# A nanobody against a Pseudomonas short-chain dehydrogenase

Target, the short-chain dehydrogenase: MSDQVIPRYLPIDTYDAESPVLFINTQKELSDMAACAMHRFVVVRDLADTFSSLDLKGISDCDLTRITSAVHLLMREGCAILNVIQTRALQREEGFKTAL

Starting nanobody, numbered sequentially along its chain: QVQLVESGGGLVQPGGSLRLSCAASGFTFRDYEMNWVRQPPGKGLEWVSAIEQDEKDKYYADSVEGRFTIIRDNDKKMVYLQMTSLKTEDTAVYYCARVTPSDPSETIVSIDPEGQGTQVTVSS

Here is the predicted structure of the unmutated complex.
């Protein structure tokens, strides 16, 4: 279980799950991957900050659906990258334990 | 114009072997990591194998490790996939593809088939 191999390229869920064209390069430096995930989370945070200060009277159901879909996409991609980072971090920690 | 032309597929019995070929043109072949991806019936694309520009560093999905070998020839602009010990689960359309970055950190990449692919069918 601790020696699970991560495929070099892992598909990111897309709206067309039958033909994904975007993949996570699972072999990038962890700092680069973390920056990519963080950027997605920061965009969501900034959106939430903006809405917390707005008067939302008159917001339409269409506008809410569009905003929610954007948040969902950003969070899904960020979490997918984080899952790869976590798996690699756990494998790295197991390597240190066996070497000591 | 970028072209990738796959060939060498066919019908084979379980345990059999096939060698797939991919002829590349319209781009500087030696500058790109090359990959095989496959699409099983009714399913999405699945990454199979990669080979770096140096013709030496090779990577495989767990499901094919030990059975498939990727080879490239930069002079001939060719990529090959030598498949052995084929299983019914290997039935798919196989494509070769380049990898291109889709974000500044190069963490998200595009692997987009450009050719028609070659059908591999493993059946008794």
């Amino acid at each position: 279980m601790s020696d699970q191999v991560i495929p070099r390229y892992l598909p990111i869920d897309t709206y067309d799950a039958e033909s994904p064209v975007l993949f996570i390069n699972t072999q990038k430096e962890l700092s680069d991957m973390a920056a990519c995930a963080m950027h997605r989370f920061v965009v969501v945070r900034d959106l939430a900050d903006t809405f917390s200060s707005l008067d939302l009277k008159g917001i339409s159901d269409c506008d809410l659906t569009r905003i929610t879909s954007a948040v969902h996409l950003l969070m899904r991609e960020g979490c997918a990258i984080l899952n790869v980072i976590q798996t690699r971090a756990l494998q790295r920690e197991e390597g240190f334990k066996t070497a000591l | 114009q970028v072209q990738l032309v796959e060939s060498g597929g066919g019908l084979v019995q379980p345990g059999g072997s096939l060698r797939l070929s991919c002829a590349a043109s319209g781009f500087t072949f030696r500058d790109y990591e090359m990959n095989w991806v496959r699409q099983p019936p009714g399913k999405g694309l699945e990454w199979v194998s990669a080979i770096e520009q140096d013709e030496k560093d090779k990577y495989y999905a767990d499901s094919v490790e030990g059975r498939f070998t990727i080879i490239r020839d930069n002079d001939k602009k060719m990529v090959y996939l030598q498949m052995t010990s084929l299983k019914t689960e290997d039935t798919a359309v196989y494509y070769c593809a380049r990898v291109t970055p889709s974000d500044p950190s190069e963490t998200i990449v595009s692997i987009d088939p450009e050719g028609q692919g070659t059908q591999v069918t493993v059946s008794s």

Every structure and binding outcome here is computed, not measured.

## The target's strands

Q: Would E33Q/E106Q tighten or loosen the nanobody's grip on the target?

A: Loosen it, by prediction, so the starting design remains the parent, the best design so far. Binder Gln33 keeps a hydrogen bond to target Tyr9 but loses Glu33's packing there and its salt bridge to target Arg8. Binder Gln106 only grazes target Lys28, where Glu106 rested. Either mutation could be responsible.

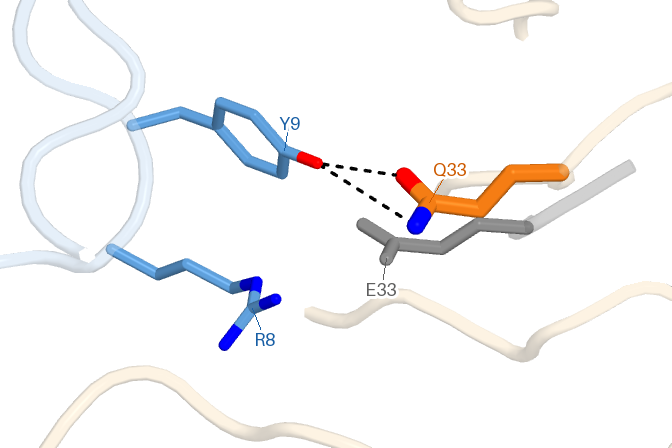
E33Q beside target Arg8 and Tyr9, with the old side chain gray, the new one orange and target residues blue. Throughout, dashed lines are the polar contacts of just the one model drawn; only those that persist from model to model count as bonds in the text.

Q: How would I111M/D112Q affect complex formation?

A: It is predicted to be favoured, and this becomes the parent. Binder Met111, like isoleucine, lies against target Tyr9 and Phe23 and makes a backbone hydrogen bond with Val21. Binder Gln112 touches that valine less than Asp112 did. These contacts do not explain the gain.

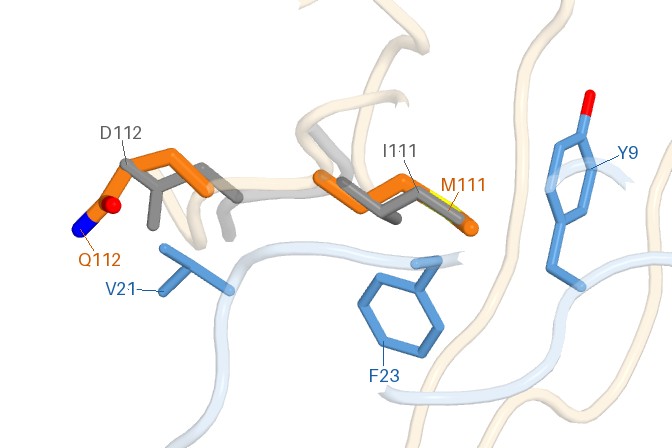
I111M/D112Q with target Tyr9, Val21 and Phe23.

## The binder's long loop and the target's helices

Q: Will the target be bound less tightly after D103E/T107R/S110K?

A: Yes, far less tightly in the model; the parent stays. Binder Arg107 reaches target Lys28 and Asp32 but gives up threonine's contacts with Met33 and Ile81, a nonpolar patch that probably suits a charged group poorly. Binder Glu103 finds no lasting partner, while Lys110 leans on target Val21.

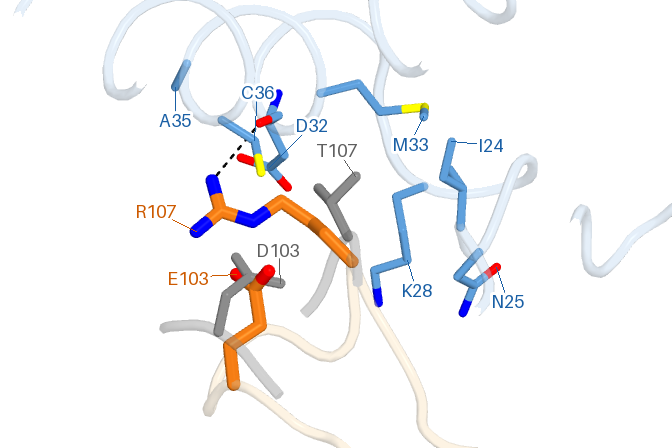
T107R and D103E near target Asn25, Lys28, Asp32, Met33 and Cys36.

Q: Is it true that S102Y/T107I/S110I would leave binding unaffected?

A: No, predicted binding rises, and all three mutations carry forward. Where serine only brushed target Leu22, binder Tyr102 packs against Leu22 and Glu77 and hydrogen-bonds to the latter. Binder Ile107 keeps the backbone bond to target Asn25 and the contacts with Met33, Cys36 and Ile81, adding Lys28 and Asp32. Binder position 110 remains peripheral. Fuller packing plausibly helps, though no mutation is tested alone.

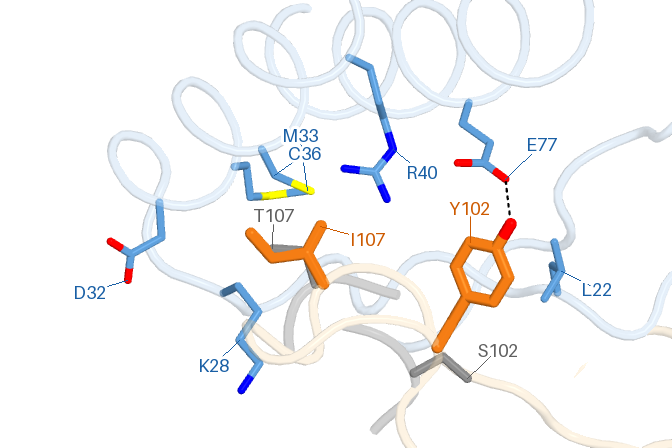
T107I and S102Y among target Leu22, Lys28, Asp32, Met33, Cys36 and Glu77.

Q: Would Y102D/I107T tighten or loosen the grip?

A: Loosen it greatly, the prediction says, so the parent is kept. Binder Asp102 still touches target Leu22 but loses Glu77, while Thr107 lets go of target Lys28 and Asp32. This removes contacts gained in the previous step, supporting their importance.

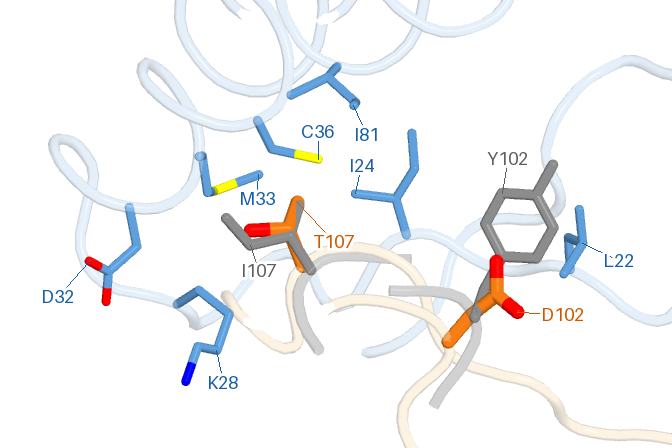
I107T and Y102D with target Leu22, Lys28, Asp32, Met33, Cys36 and Ile81.

Q: What would T100V/E106A do to complex formation?

A: It is predicted to be favoured, giving a new parent. Binder position 100 has no stable target contact before or after, and position 106 still only skims target Asn25 and Lys28. Elsewhere, binder Leu45 gains target Val21, while binder Glu33 and Gln39 lose their bonds to target Arg8 and Ser19. The contacts leave the improvement unexplained.

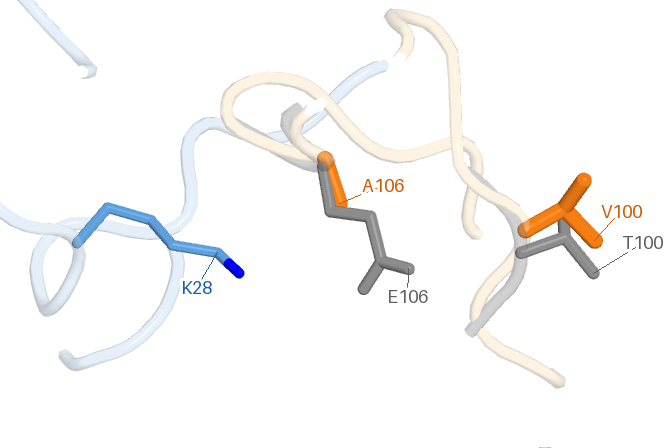
E106A and T100V with target Lys28.

Q: Will the target be bound less tightly after N35D/D103A?

A: Yes, weaker binding is expected, and neither mutation is kept. Binder Asp103 rested on target Cys36, which the shorter alanine hardly reaches. Binder Asp35 adds a charge near target Tyr9 without improving that faint contact. Binder Glu52 also loses its salt bridge to target Arg8, another possible cost.

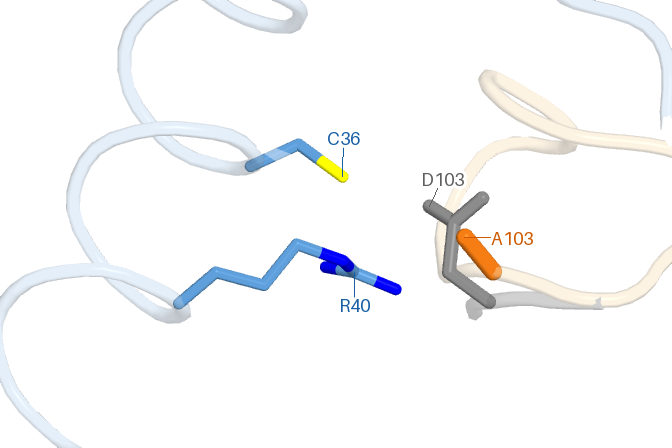
D103A beside target Cys36 and Arg40.

Q: Is it true that E33I/D103F/I107N would leave binding unaffected?

A: No, computed binding drops sharply; the parent stands. Binder Ile33 cannot make glutamate's hydrogen bond to target Tyr9, and binder Phe103 loses target Cys36. Polar Asn107 on the binder bonds to the backbone of target Asp32 but loses Ile81. The bridge from binder Glu52 to target Arg8 also goes, so the cause may be shared.

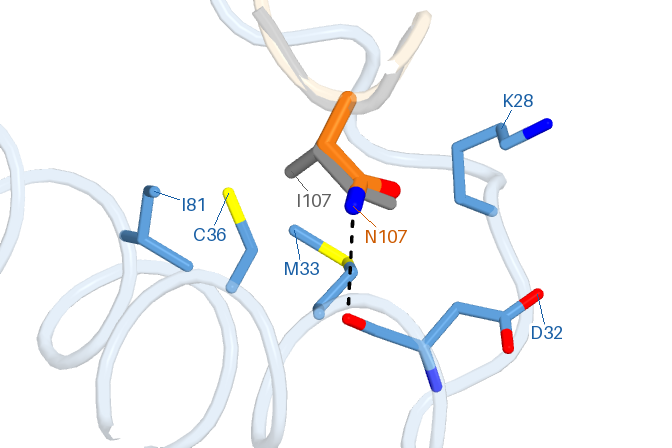
I107N among target Lys28, Asp32, Met33, Cys36 and Ile81.

## Where the backbones pair

Q: Would P104S/I110A tighten or loosen the grip?

A: Loosen it, in the model, leaving the parent in place. Binder Ile110 lies on target Pro20 in the parent, whereas alanine merely grazes Val21 and Leu22. Binder Tyr102 also loses target Glu77. Neither residue at binder position 104 holds the target, but removing proline may make the loop more flexible.

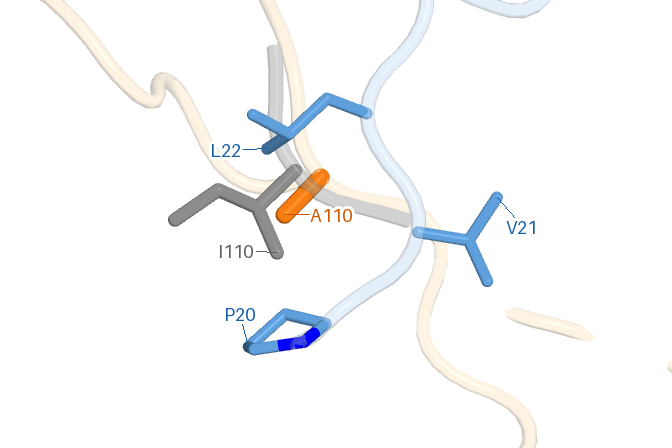
I110A beside target Pro20, Val21 and Leu22.

Q: How would complex formation respond to S105T/V109L?

A: It is predicted to be disfavoured, so the pair is dropped. Binder Leu109 keeps the backbone bond to target Phe23 and the contact with Tyr9, but packs against Asn25 in place of Phe23. Valine's compact, strand-friendly shape may fit better. Binder Thr105 loses the backbone bond to target Lys28, and binder Glu52 its bridge to target Arg8.

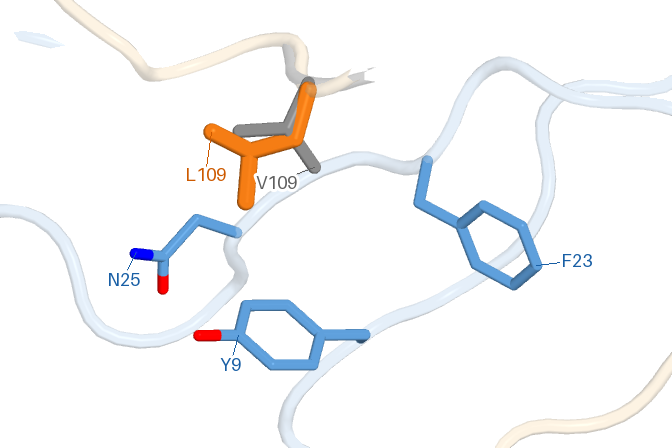
V109L with target Tyr9, Phe23 and Asn25.

## The helical face and its surroundings

Q: Will the target be bound less tightly after I107G/Q112T?

A: Yes, less tightly by prediction; the parent is retained. Binder Gly107 keeps the backbone bond to target Asn25 but has no side chain to pack. Binder Thr112 trades a hydrogen bond to target Val21 for packing. New contacts may cushion the loss: binder Ala106 meets target Cys36 and Ile81, and binder Asp103 forms a salt bridge with target Arg40.

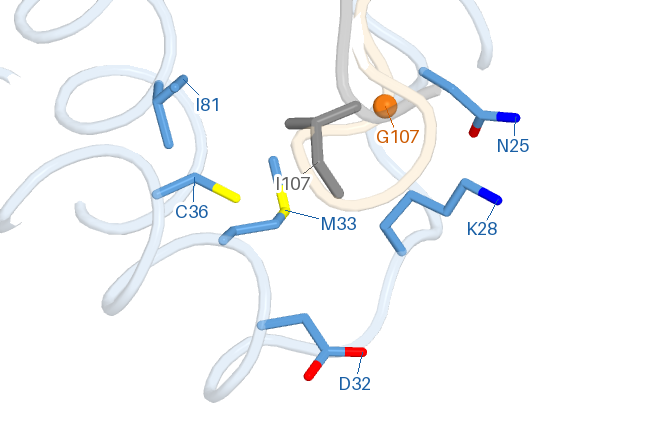
I107G with target Asn25, Lys28, Asp32, Met33, Cys36 and Ile81.

Q: Is it true that A106P/I107T would leave binding unaffected?

A: No, modelled binding falls steeply, and the parent stays. Binder Thr107 again lacks isoleucine's contacts with target Lys28 and Asp32. Binder Pro106 touches the target as lightly as alanine did, though its ring may restrict the loop. Glycine at 107 lost more packing in a milder setback, so packing there is unlikely to be the whole explanation.

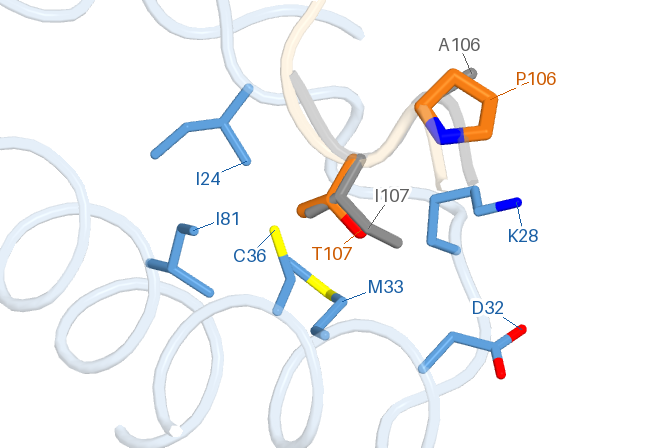
I107T and A106P near target Lys28, Asp32, Met33, Cys36 and Ile81.

Q: Would Y102D/Q112D tighten or loosen the grip?

A: It is expected to loosen, so neither mutation carries forward. Binder Asp102 loses tyrosine's packing and hydrogen bond and puts a negative charge near target Glu77, which probably repels it. Binder Asp112 rests on target Val21 without glutamine's hydrogen bond to its backbone.

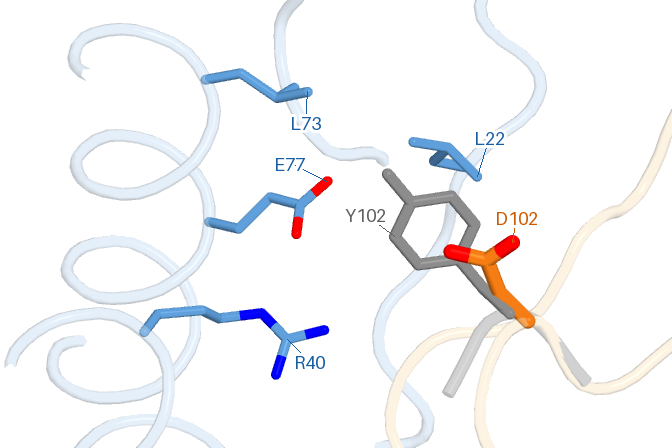
Y102D with target Leu22, Arg40, Leu73 and Glu77.

Q: What effect would E52T/Y102N have on complex formation?

A: It is predicted to be strongly disfavoured; the parent holds. Binder Thr52 loses the salt bridge to target Arg8, although binder Glu33 regains one. Binder Asn102 loses target Leu22 and Glu77. Asparagine is neutral, which suggests that avoiding repulsion is not enough and that tyrosine's reach matters.

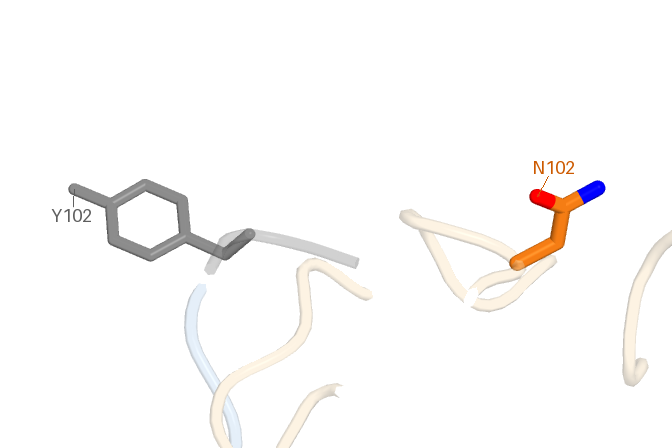
Y102N, with the old binder laid onto the new pose and no target residue close enough to draw.

Q: Will the target be bound less tightly after A50F/S105Y/I107V?

A: Yes, the computed grip is weaker, and the parent remains. Binder Phe50 gains packing against target Arg8 and Tyr9, and binder Tyr105 against target Asp32, Ala35 and Cys36. Binder Val107 keeps all of isoleucine's partners. However, binder Glu33 and Tyr59 stop packing against target Tyr9 and Arg8, respectively. The added bulk may disturb its neighbours, but the contacts give no clear explanation.

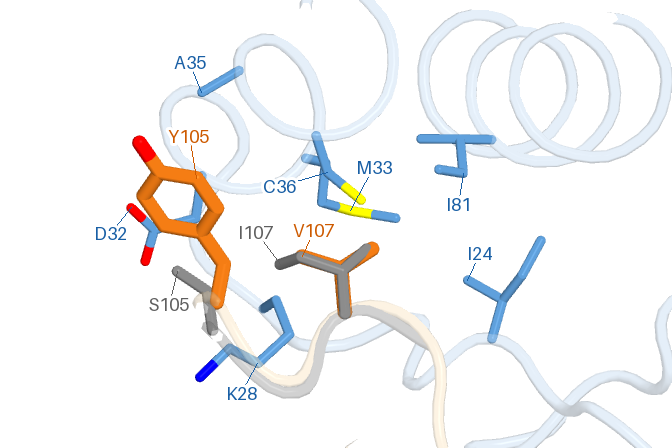
I107V and S105Y among target Lys28, Asp32, Met33, Ala35, Cys36 and Ile81.

Q: Is it true that A106Y/I107Y would leave binding unaffected?

A: No, a large drop is predicted, and both mutations are discarded. Binder Tyr106 adds a backbone bond to target Asn25, but binder Tyr107 loses target Met33 and Ile81. Binder Ile108 also parts from target Ile81. The ring at 107 may be too large for the space isoleucine fills.

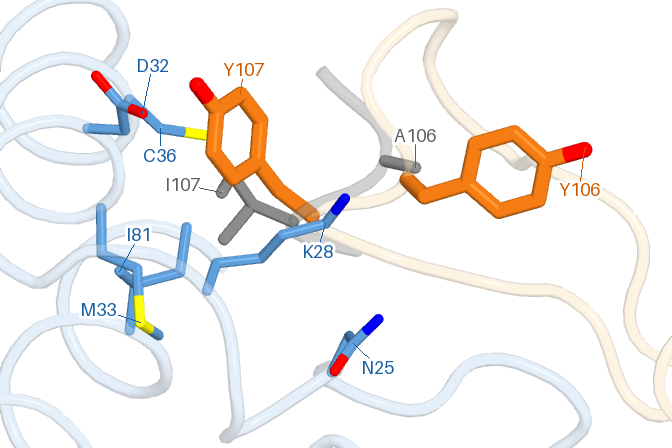
I107Y and A106Y with target Asn25, Lys28, Asp32, Met33, Cys36 and Ile81.

## The whole interface

The best design carries T100V/S102Y/E106A/T107I/S110I/I111M/D112Q. It is predicted to bind far better than the starting nanobody, with a confidently modelled interface.

Its sequence: QVQLVESGGGLVQPGGSLRLSCAASGFTFRDYEMNWVRQPPGKGLEWVSAIEQDEKDKYYADSVEGRFTIIRDNDKKMVYLQMTSLKTEDTAVYYCARVVPYDPSAIIVIMQPEGQGTQVTVSS

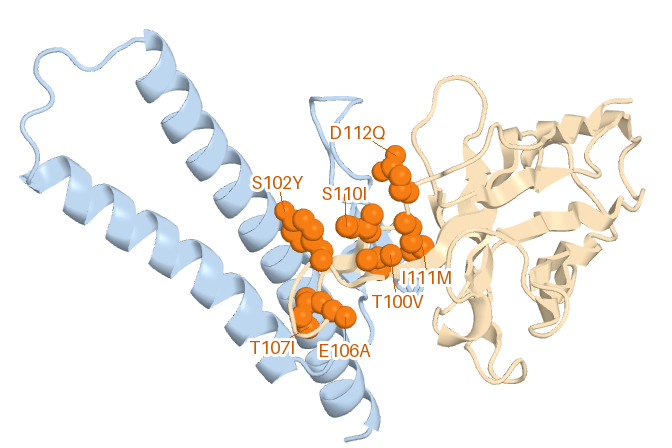
The final complex, with the target pale blue, the binder pale orange and side chains that differ from the start as orange spheres.

The predictions favour a binder loop whose backbone pairs with the target's: positions 107, 109 and 111 bond to target Asn25, Phe23 and Val21. Nonpolar side chains flank this pairing. Binder Val109 and Met111 cover target Tyr9 and Phe23, binder Ile108 meets target Ile12, Leu22 and Ile81, and binder Ile110 rests on target Pro20.

Against the helices, the favoured binder residues are isoleucine at 107, filling the space by target Met33, Cys36 and Ile81, and tyrosine at 102, offering a ring and a hydrogen bond to target Glu77. Outside the loop, the best design keeps acidic Glu33 and Glu52 and aromatic Trp47 and Tyr59 around target Arg8 and Tyr9.

The predictions argue against smaller, polar, charged or aromatic replacements for binder Ile107, short polar residues at 102, and removing the acids at 33, 52 or 103. Added bulk is no guarantee either, even when it adds contacts. Because every step combines mutations, each of these preferences is an inference.